Redesigning a helical minibinder against an SCP2 domain

The target, an SCP2 domain-containing protein from Acidobacteriota: MNQPEAVANSSQLSKRAARRLIQRALVLTGRDRHVREHIREARLTMLWVLEDWGFAWTVHLDRGKIEFDRRPAKKPDVTLTWRTAPEFFETEKENWRAESFEYSGPQELMRTLERLYHSFSVSLGGVLRNPVDENGDPLV

The starting binder, 65 residues long: PSEERLREALEILRMLLEHAIKRLLALFSEPSGGNPEDEEQEFRTRAIIRMFIRMIRRIEEELAQ

This is the structural model for those sequences.
Amino acid sequence: MNQPEAVANSSQLSKRAARRLIQRALVLTGRDRHVREHIREARLTMLWVLEDWGFAWTVHLDRGKIEFDRRPAKKPDVTLTWRTAPEFFETEKENWRAESFEYSGPQELMRTLERLYHSFSVSLGGVLRNPVDENGDPLV
Amino acid sequence: PSEERLREALEILRMLLEHAIKRLLALFSEPSGGNPEDEEQEFRTRAIIRMFIRMIRRIEEELAQ
Repeated sequence: MNQPEAVANSSQLSKRAARRLIQRALVLTGRDRHVREHIREARLTMLWVLEDWGFAWTVHLDRGKIEFDRRPAKKPDVTLTWRTAPEFFETEKENWRAESFEYSGPQELMRTLERLYHSFSVSLGGVLRNPVDENGDPLV
Repeated sequence: PSEERLREALEILRMLLEHAIKRLLALFSEPSGGNPEDEEQEFRTRAIIRMFIRMIRRIEEELAQ
């Protein structure tokens, strides 16, 4: 007997958990004053992609603010692509440029994005070590 | 327990949480999910993660007093 709708879809559960972890890390990144200074005048739409999961979302930079949108942007200014989700969630890397992601976008944005990604990676590591929202409720 | 002991416990729990979260996410990277054994392992891993979260909260509350 097949009960596909009654059984939790592992792929859907992981995507929801991953989304909540990522959103939390982006909130923390947006609170980083050094990041805010570097994006104060930025207005930019980024697409972030995990190829193995077919999972993509939008990160907006809007004059010092970082906003998450679960819907993938159709015409992003920048695309960051990771081949696998495990590589994306590995946060003990010493050099973000050595990670298995591809960059597609204007070359002049690389410096701003290096700062942003570094802060995001640190924030994500903190979330993985304490995966709760503002109320202390589990993200997973 | 002393404040030093409580902070040591927090560091251990945070490390265990990171490990457990990575295990949970790795379960979802399988090309074909949905078999009962993986679903049971997911359930157990989520329960363990939530137990660690509760333990961290209790220690943080103790330290705040």

The binder lays two helices across a site built from target helices and loops. On its first helix, E11, R14 and E18 gather around target R129, K22 pairs with target E90, and L25, F28 and S29 meet target W53. Its second helix runs past target L13, P131, P138 and V140. Nothing here has been measured: the structures and all effects on binding come from computation. Each round mutates the best design so far, the baseline, and is compared with it.

Round 1 changes E to A at position 18 and E to R at position 60. Computed binding goes down sharply, and no reliable complex emerges. Binder E18 had packed against target L128 and formed a salt bridge with R129, though close to the like charge of E92. Binder E60 had no stable contact. Neither mutation can be blamed individually.

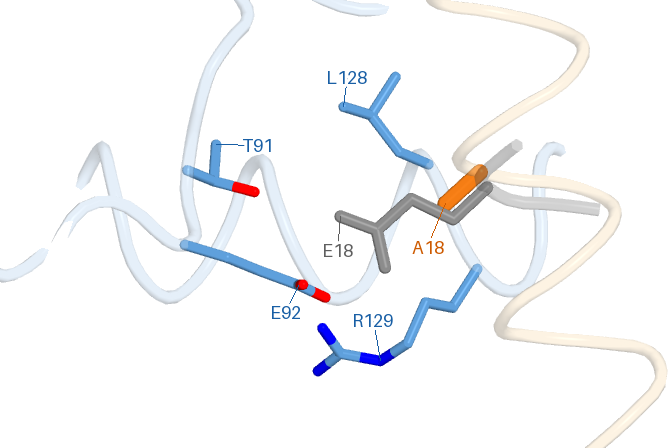
E to A at position 18 beside target T91, E92, L128 and R129, with the old side chain gray, the new one orange and target residues blue. Each close-up shows one of several predicted models, with close polar atoms joined by dashes; the text counts only contacts that most of the models share.

Round 2 tries E to S at position 18 with K to S at position 22. This variant is predicted to bind far more weakly, again without a trustworthy pose. Serines cannot replace the salt bridges to target R129 and E90, and losing both together may be too costly.

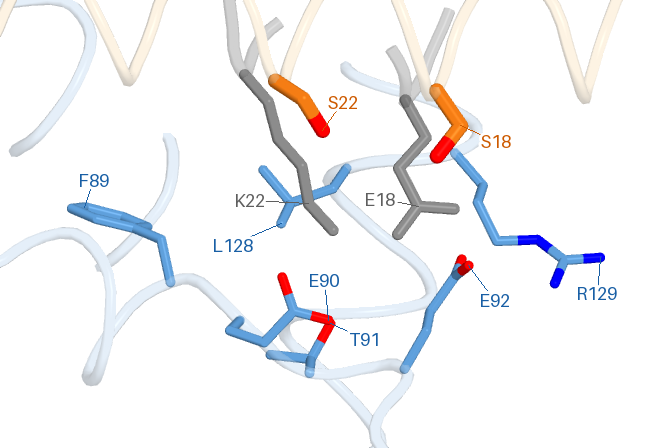
E to S at position 18 and K to S at position 22, with target F89 to E92, L128 and R129.

Round 3 pairs R to Q at position 14 with R to L at position 46. The predicted effect is negative. The glutamine still lies against target R129, but the leucine gives up the arginine's hydrogen bond to the target V140 backbone and only brushes L13. Other second-helix contacts loosen too.

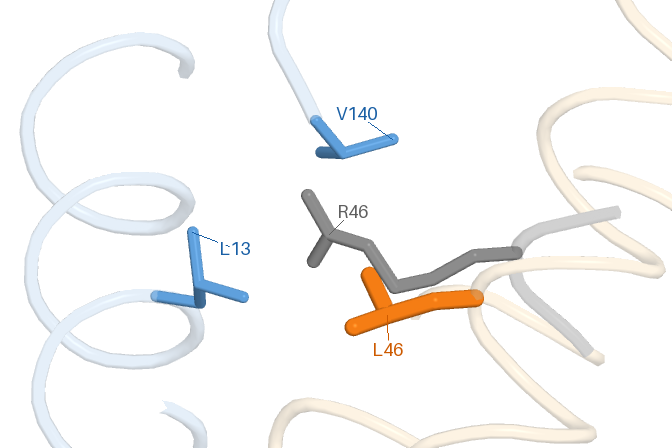
R to L at position 46, with target L13 and V140.

In round 4, R to L at position 57 makes the modelled interaction much weaker, leaving the binder's placement uncertain. The arginine had donated a hydrogen bond to the backbone of target G136. Leucine cannot, which suggests this loop suits a long polar donor.

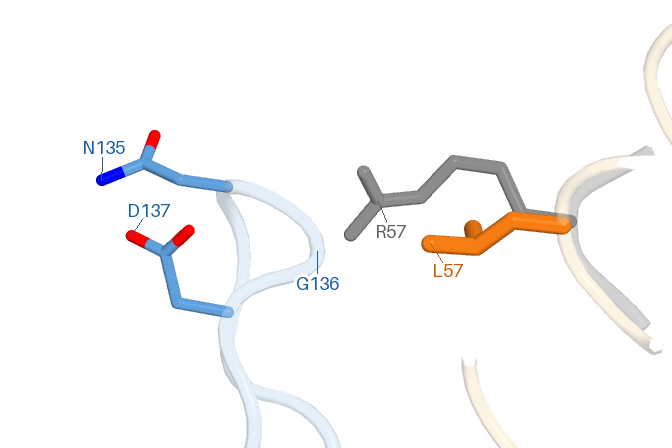
R to L at position 57, with target N135, G136 and D137.

Round 5 brings I to W at position 56 and E to S at position 60, and computed binding goes down. The isoleucine only skimmed target R129 and N130, and the larger tryptophan merely skims N130. Position 60 stays unengaged, so these contacts explain little.

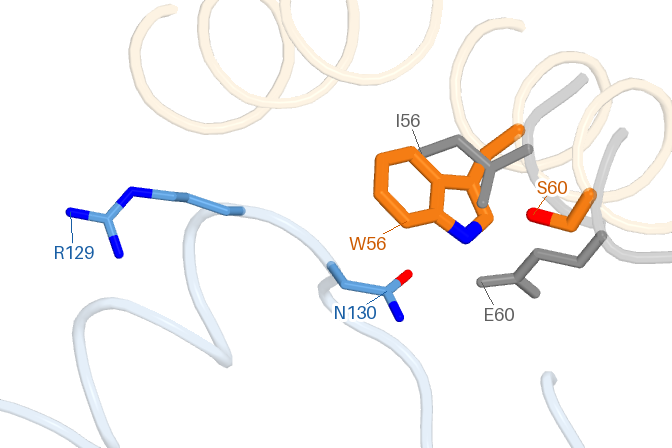
I to W at position 56 and E to S at position 60, with target R129 and N130.

Round 6 combines E to R at position 11 with E to F at position 18. The modelled interaction gets weaker. The phenylalanine rests against target E92, L128 and R129, but the new arginine finds no partner. Both salt bridges to target R129 are gone, and a positive charge now replaces one of its acidic partners.

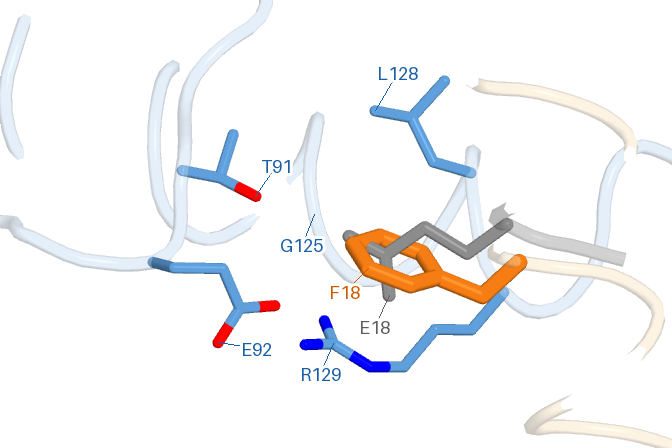
E to F at position 18, with target T91, E92, G125, L128 and R129.

Round 7 makes one mutation, I to V at position 49, and the predicted effect is negative. Valine still meets target V140, but binder R46 loses its hydrogen bond there and binder E42 leaves target L13. The shorter side chain may seat the second helix differently.

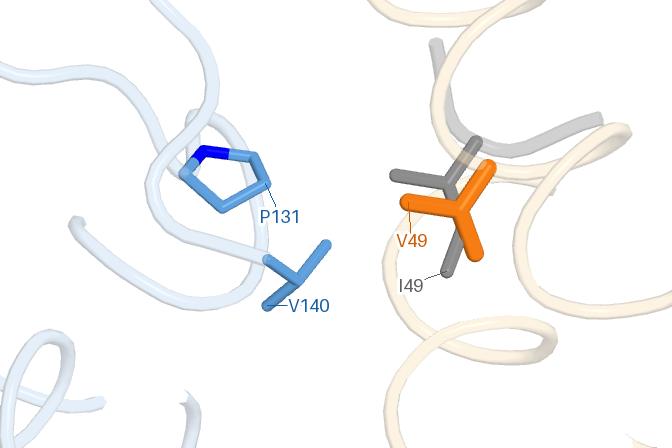
I to V at position 49, with target P131 and V140.

With E to D at position 42 and I to L at position 53, round 8 is predicted to bind more weakly. The aspartate trades packing against target L13 for a hydrogen bond to S14, while the leucine keeps the contacts with target P131, V132 and P138. Binder S29 also loses its hydrogen bond to target W53.

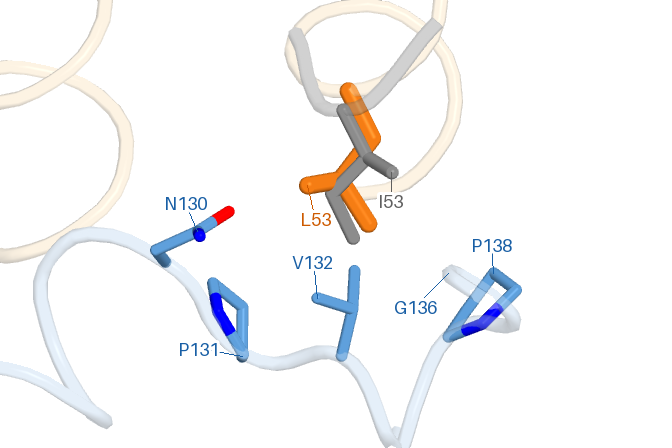
I to L at position 53, with target N130, P131, V132, G136 and P138.

Round 9 introduces M to D at position 15 and L to F at position 25. Computed binding goes up, making this the baseline. The methionine hardly reached target R129, whereas the aspartate forms a salt bridge with it. The phenylalanine keeps the contacts with target A18, W53 and F89 and adds L21, apparently filling this hydrophobic patch better. New hydrogen bonds also link binder E18 and K22 to target T91, and binder S29 to target D52. Either mutation could be responsible.

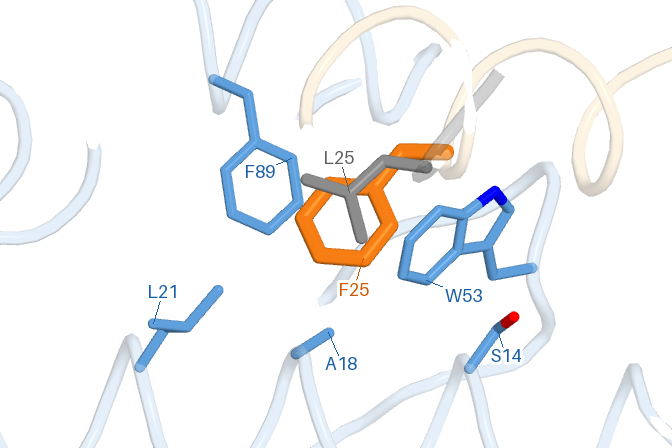
L to F at position 25, with target S14, A18, L21, W53 and F89.

In round 10, S to N at position 29 leaves computed binding about the same, and the baseline stands. Asparagine keeps the hydrogen bond to target W53 but lacks serine's contacts with D52 and P86. Added packing elsewhere may compensate.

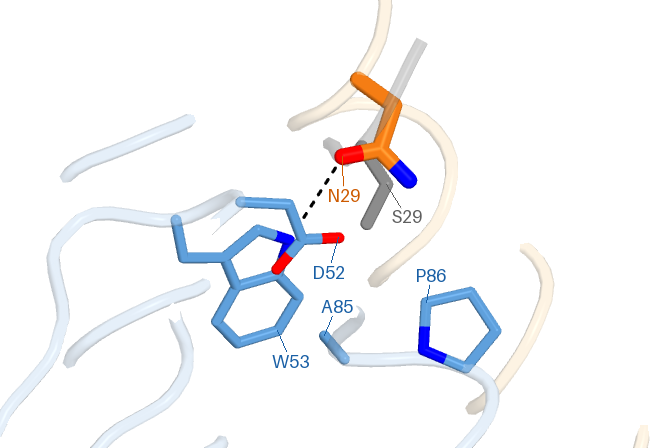
S to N at position 29, with target D52, W53, A85 and P86.

Round 11 tests E to L at position 18 and E to A at position 39. The modelled interaction gets weaker. Leucine preserves the packing against target L128 and R129, but not the salt bridge or the hydrogen bond to T91. The alanine drops a contact with target S10, so the cause is ambiguous.

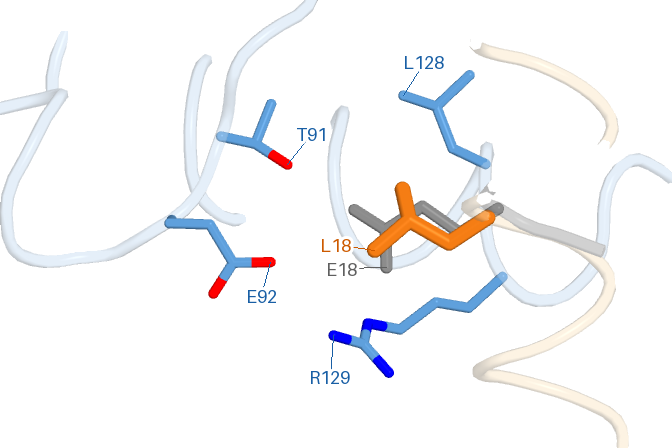
E to L at position 18, with target T91, E92, L128 and R129.

Round 12 changes L to E at position 17 and F to H at position 28. The predicted effect is strongly negative, with no dependable pose. The leucine had covered target P131, and the phenylalanine target S11, S14 and W53. Both replacements are more polar and plausibly suit this packing poorly.

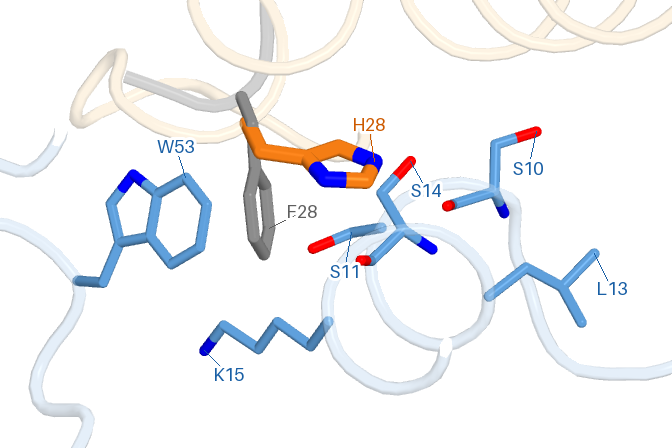
F to H at position 28, laid onto the earlier design's pose, with target S10, S11, L13, S14, K15 and W53.

Round 13 makes E to A at position 18 on its own. The design is predicted to bind far more tightly and becomes the baseline. Alanine still nestles against target L128 and R129, giving up the salt bridge and the hydrogen bond to T91, while binder K22 now pairs with target E92. With binder E11 and D15 available for target R129, a third acid, close to target E92, may have been a liability. Round 1 contained the same mutation, but with arginine at position 60 and without the round 9 changes, so context evidently matters.

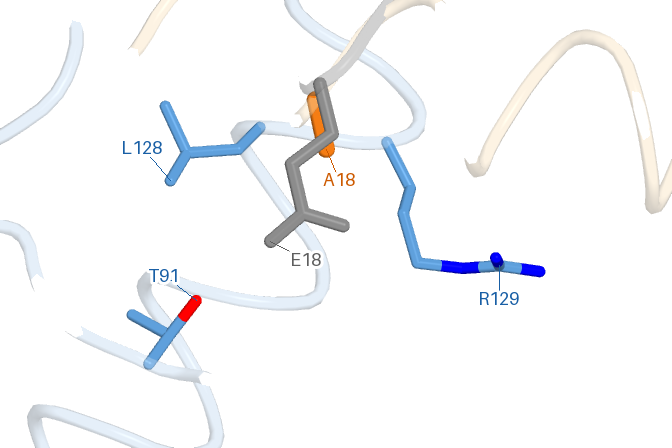
E to A at position 18, with target T91, L128 and R129.

Round 14 tries F to M at position 28 with I to V at position 49. The predicted effect is roughly neutral, so neither is kept. Methionine holds on to target S14 and W53 and exchanges S11 for K15, suggesting a flexible hydrophobe can serve here. Valine sits against target V140, which isoleucine was by now only grazing.

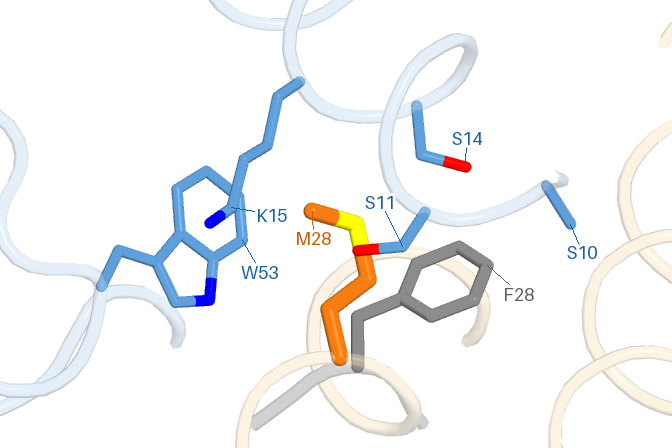
F to M at position 28, with target S10, S11, S14, K15 and W53.

In round 15, E to L at position 11 and F to L at position 25 send computed binding steeply down. Position 11 loses its salt bridge with target R129, and position 25 no longer reaches target L21. This agrees with rounds 6 and 9, though neither position is isolated.

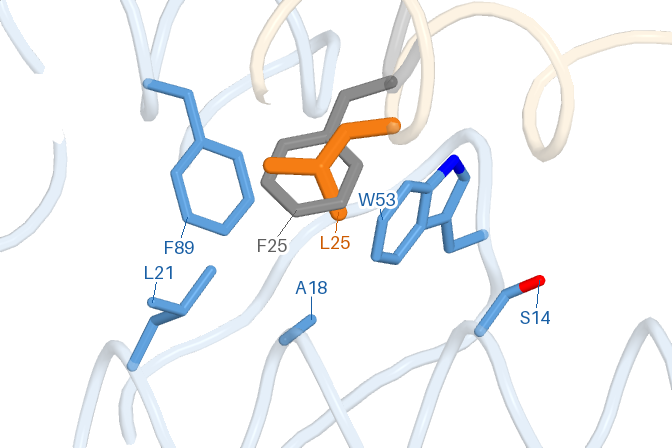
F to L at position 25, with target S14, A18, L21, W53 and F89.

Round 16 combines R to Q at position 14 with E to S at position 60, and is predicted to bind more weakly. The glutamine retains the packing against target R129 and even adds a hydrogen bond, while the serine loses a marginal contact with target N130. The contacts offer no clear explanation.

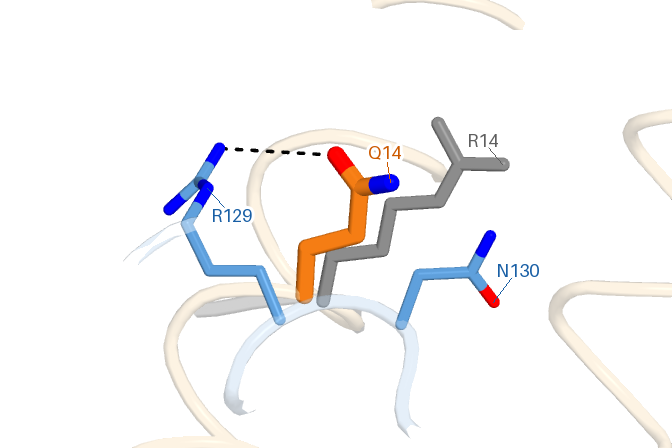
R to Q at position 14, with target R129 and N130.

Round 17 isolates R to Q at position 14. The modelled interaction gets much weaker, although glutamine again packs against target R129 and hydrogen bonds to it. All three variants with this mutation have lost ground. The contacts do not say why, but the arginine might steady its helix by pairing with the nearby binder E11.

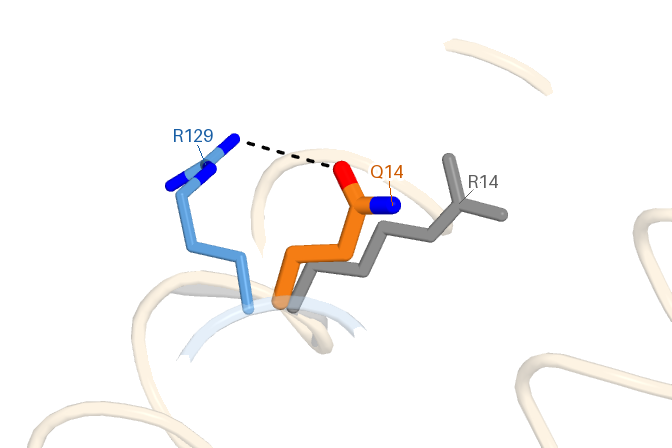
R to Q at position 14, with target R129.

Round 18 makes R to K at position 46 and I to L at position 53. The predicted effect is positive, and both enter the baseline. Glancing contacts become firm ones: lysine lies against target L13, and leucine against target P131 and V140. Binder L24, I49 and R50 also close around target L13, suggesting better burial of that leucine. Since leucine 53 also appeared in the weaker round 8 variant, credit stays with the pair in this setting.

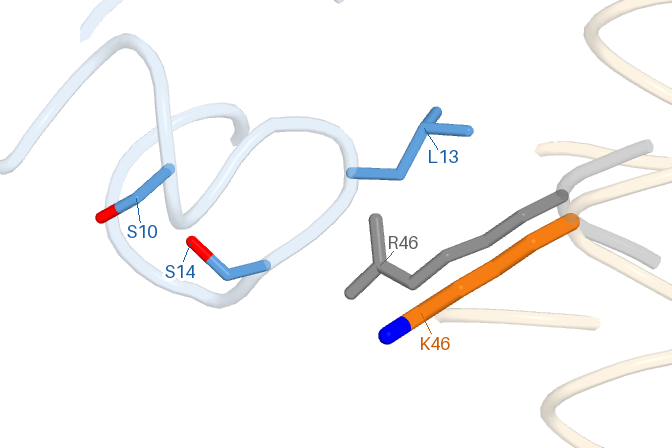
R to K at position 46, with target S10, L13 and S14.

Round 19 brings L to M at position 17 and R to E at position 57. Computed binding goes down heavily. Methionine keeps target P131 and adds R129, while glutamate only skirts target G136, much as arginine had skirted P138. Binder L24, K46 and I49 all lose target L13. An acid may be unwelcome near target D137, but the two mutations are not separated.

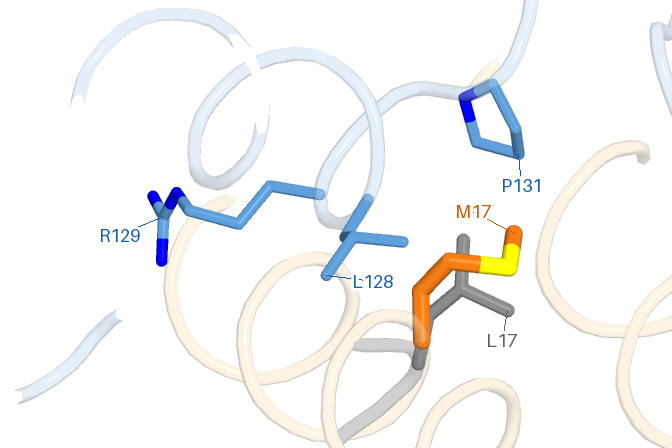
L to M at position 17, with target L128, R129 and P131.

The best design overall is that of round 18: PSEERLREALEILRDLLAHAIKRLFALFSEPSGGNPEDEEQEFRTKAIIRMFLRMIRRIEEELAQ

It carries M to D at position 15, E to A at position 18, L to F at position 25, R to K at position 46 and I to L at position 53. It is predicted to bind far more tightly than the starting binder, with a confidently modelled interface.

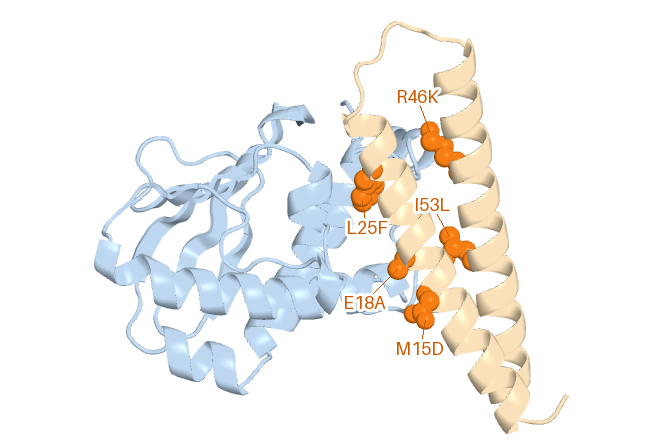
The whole final complex, with the target pale blue, the binder pale orange and side chains that differ from the start as orange spheres.

For this target, the predictions favor acids at binder positions 11 and 15 around target R129, with arginine kept at 14. In that setting they favor a small alanine at 18 against target L128, and lysine at 22 within reach of target E90 or E92. The target patch of A18, L21, W53 and F89 suits phenylalanine at binder position 25, backed by phenylalanine or methionine at 28 and serine or asparagine at 29. Binder leucines at 17 and 53 cover target P131, while binder L24, F28, K46, I49 and R50 enclose target L13.

The predictions argue against glutamine at binder position 14 and against giving up arginine at 57. Less certainly, because these came in pairs, they discourage removing the acid at 11, bulky residues at 18, shrinking 25, and polar replacements at 17 and 28. An extra hydrogen bond does not guarantee tighter predicted binding, and a mutation that fares poorly in one background can deserve another try once its neighbours have changed.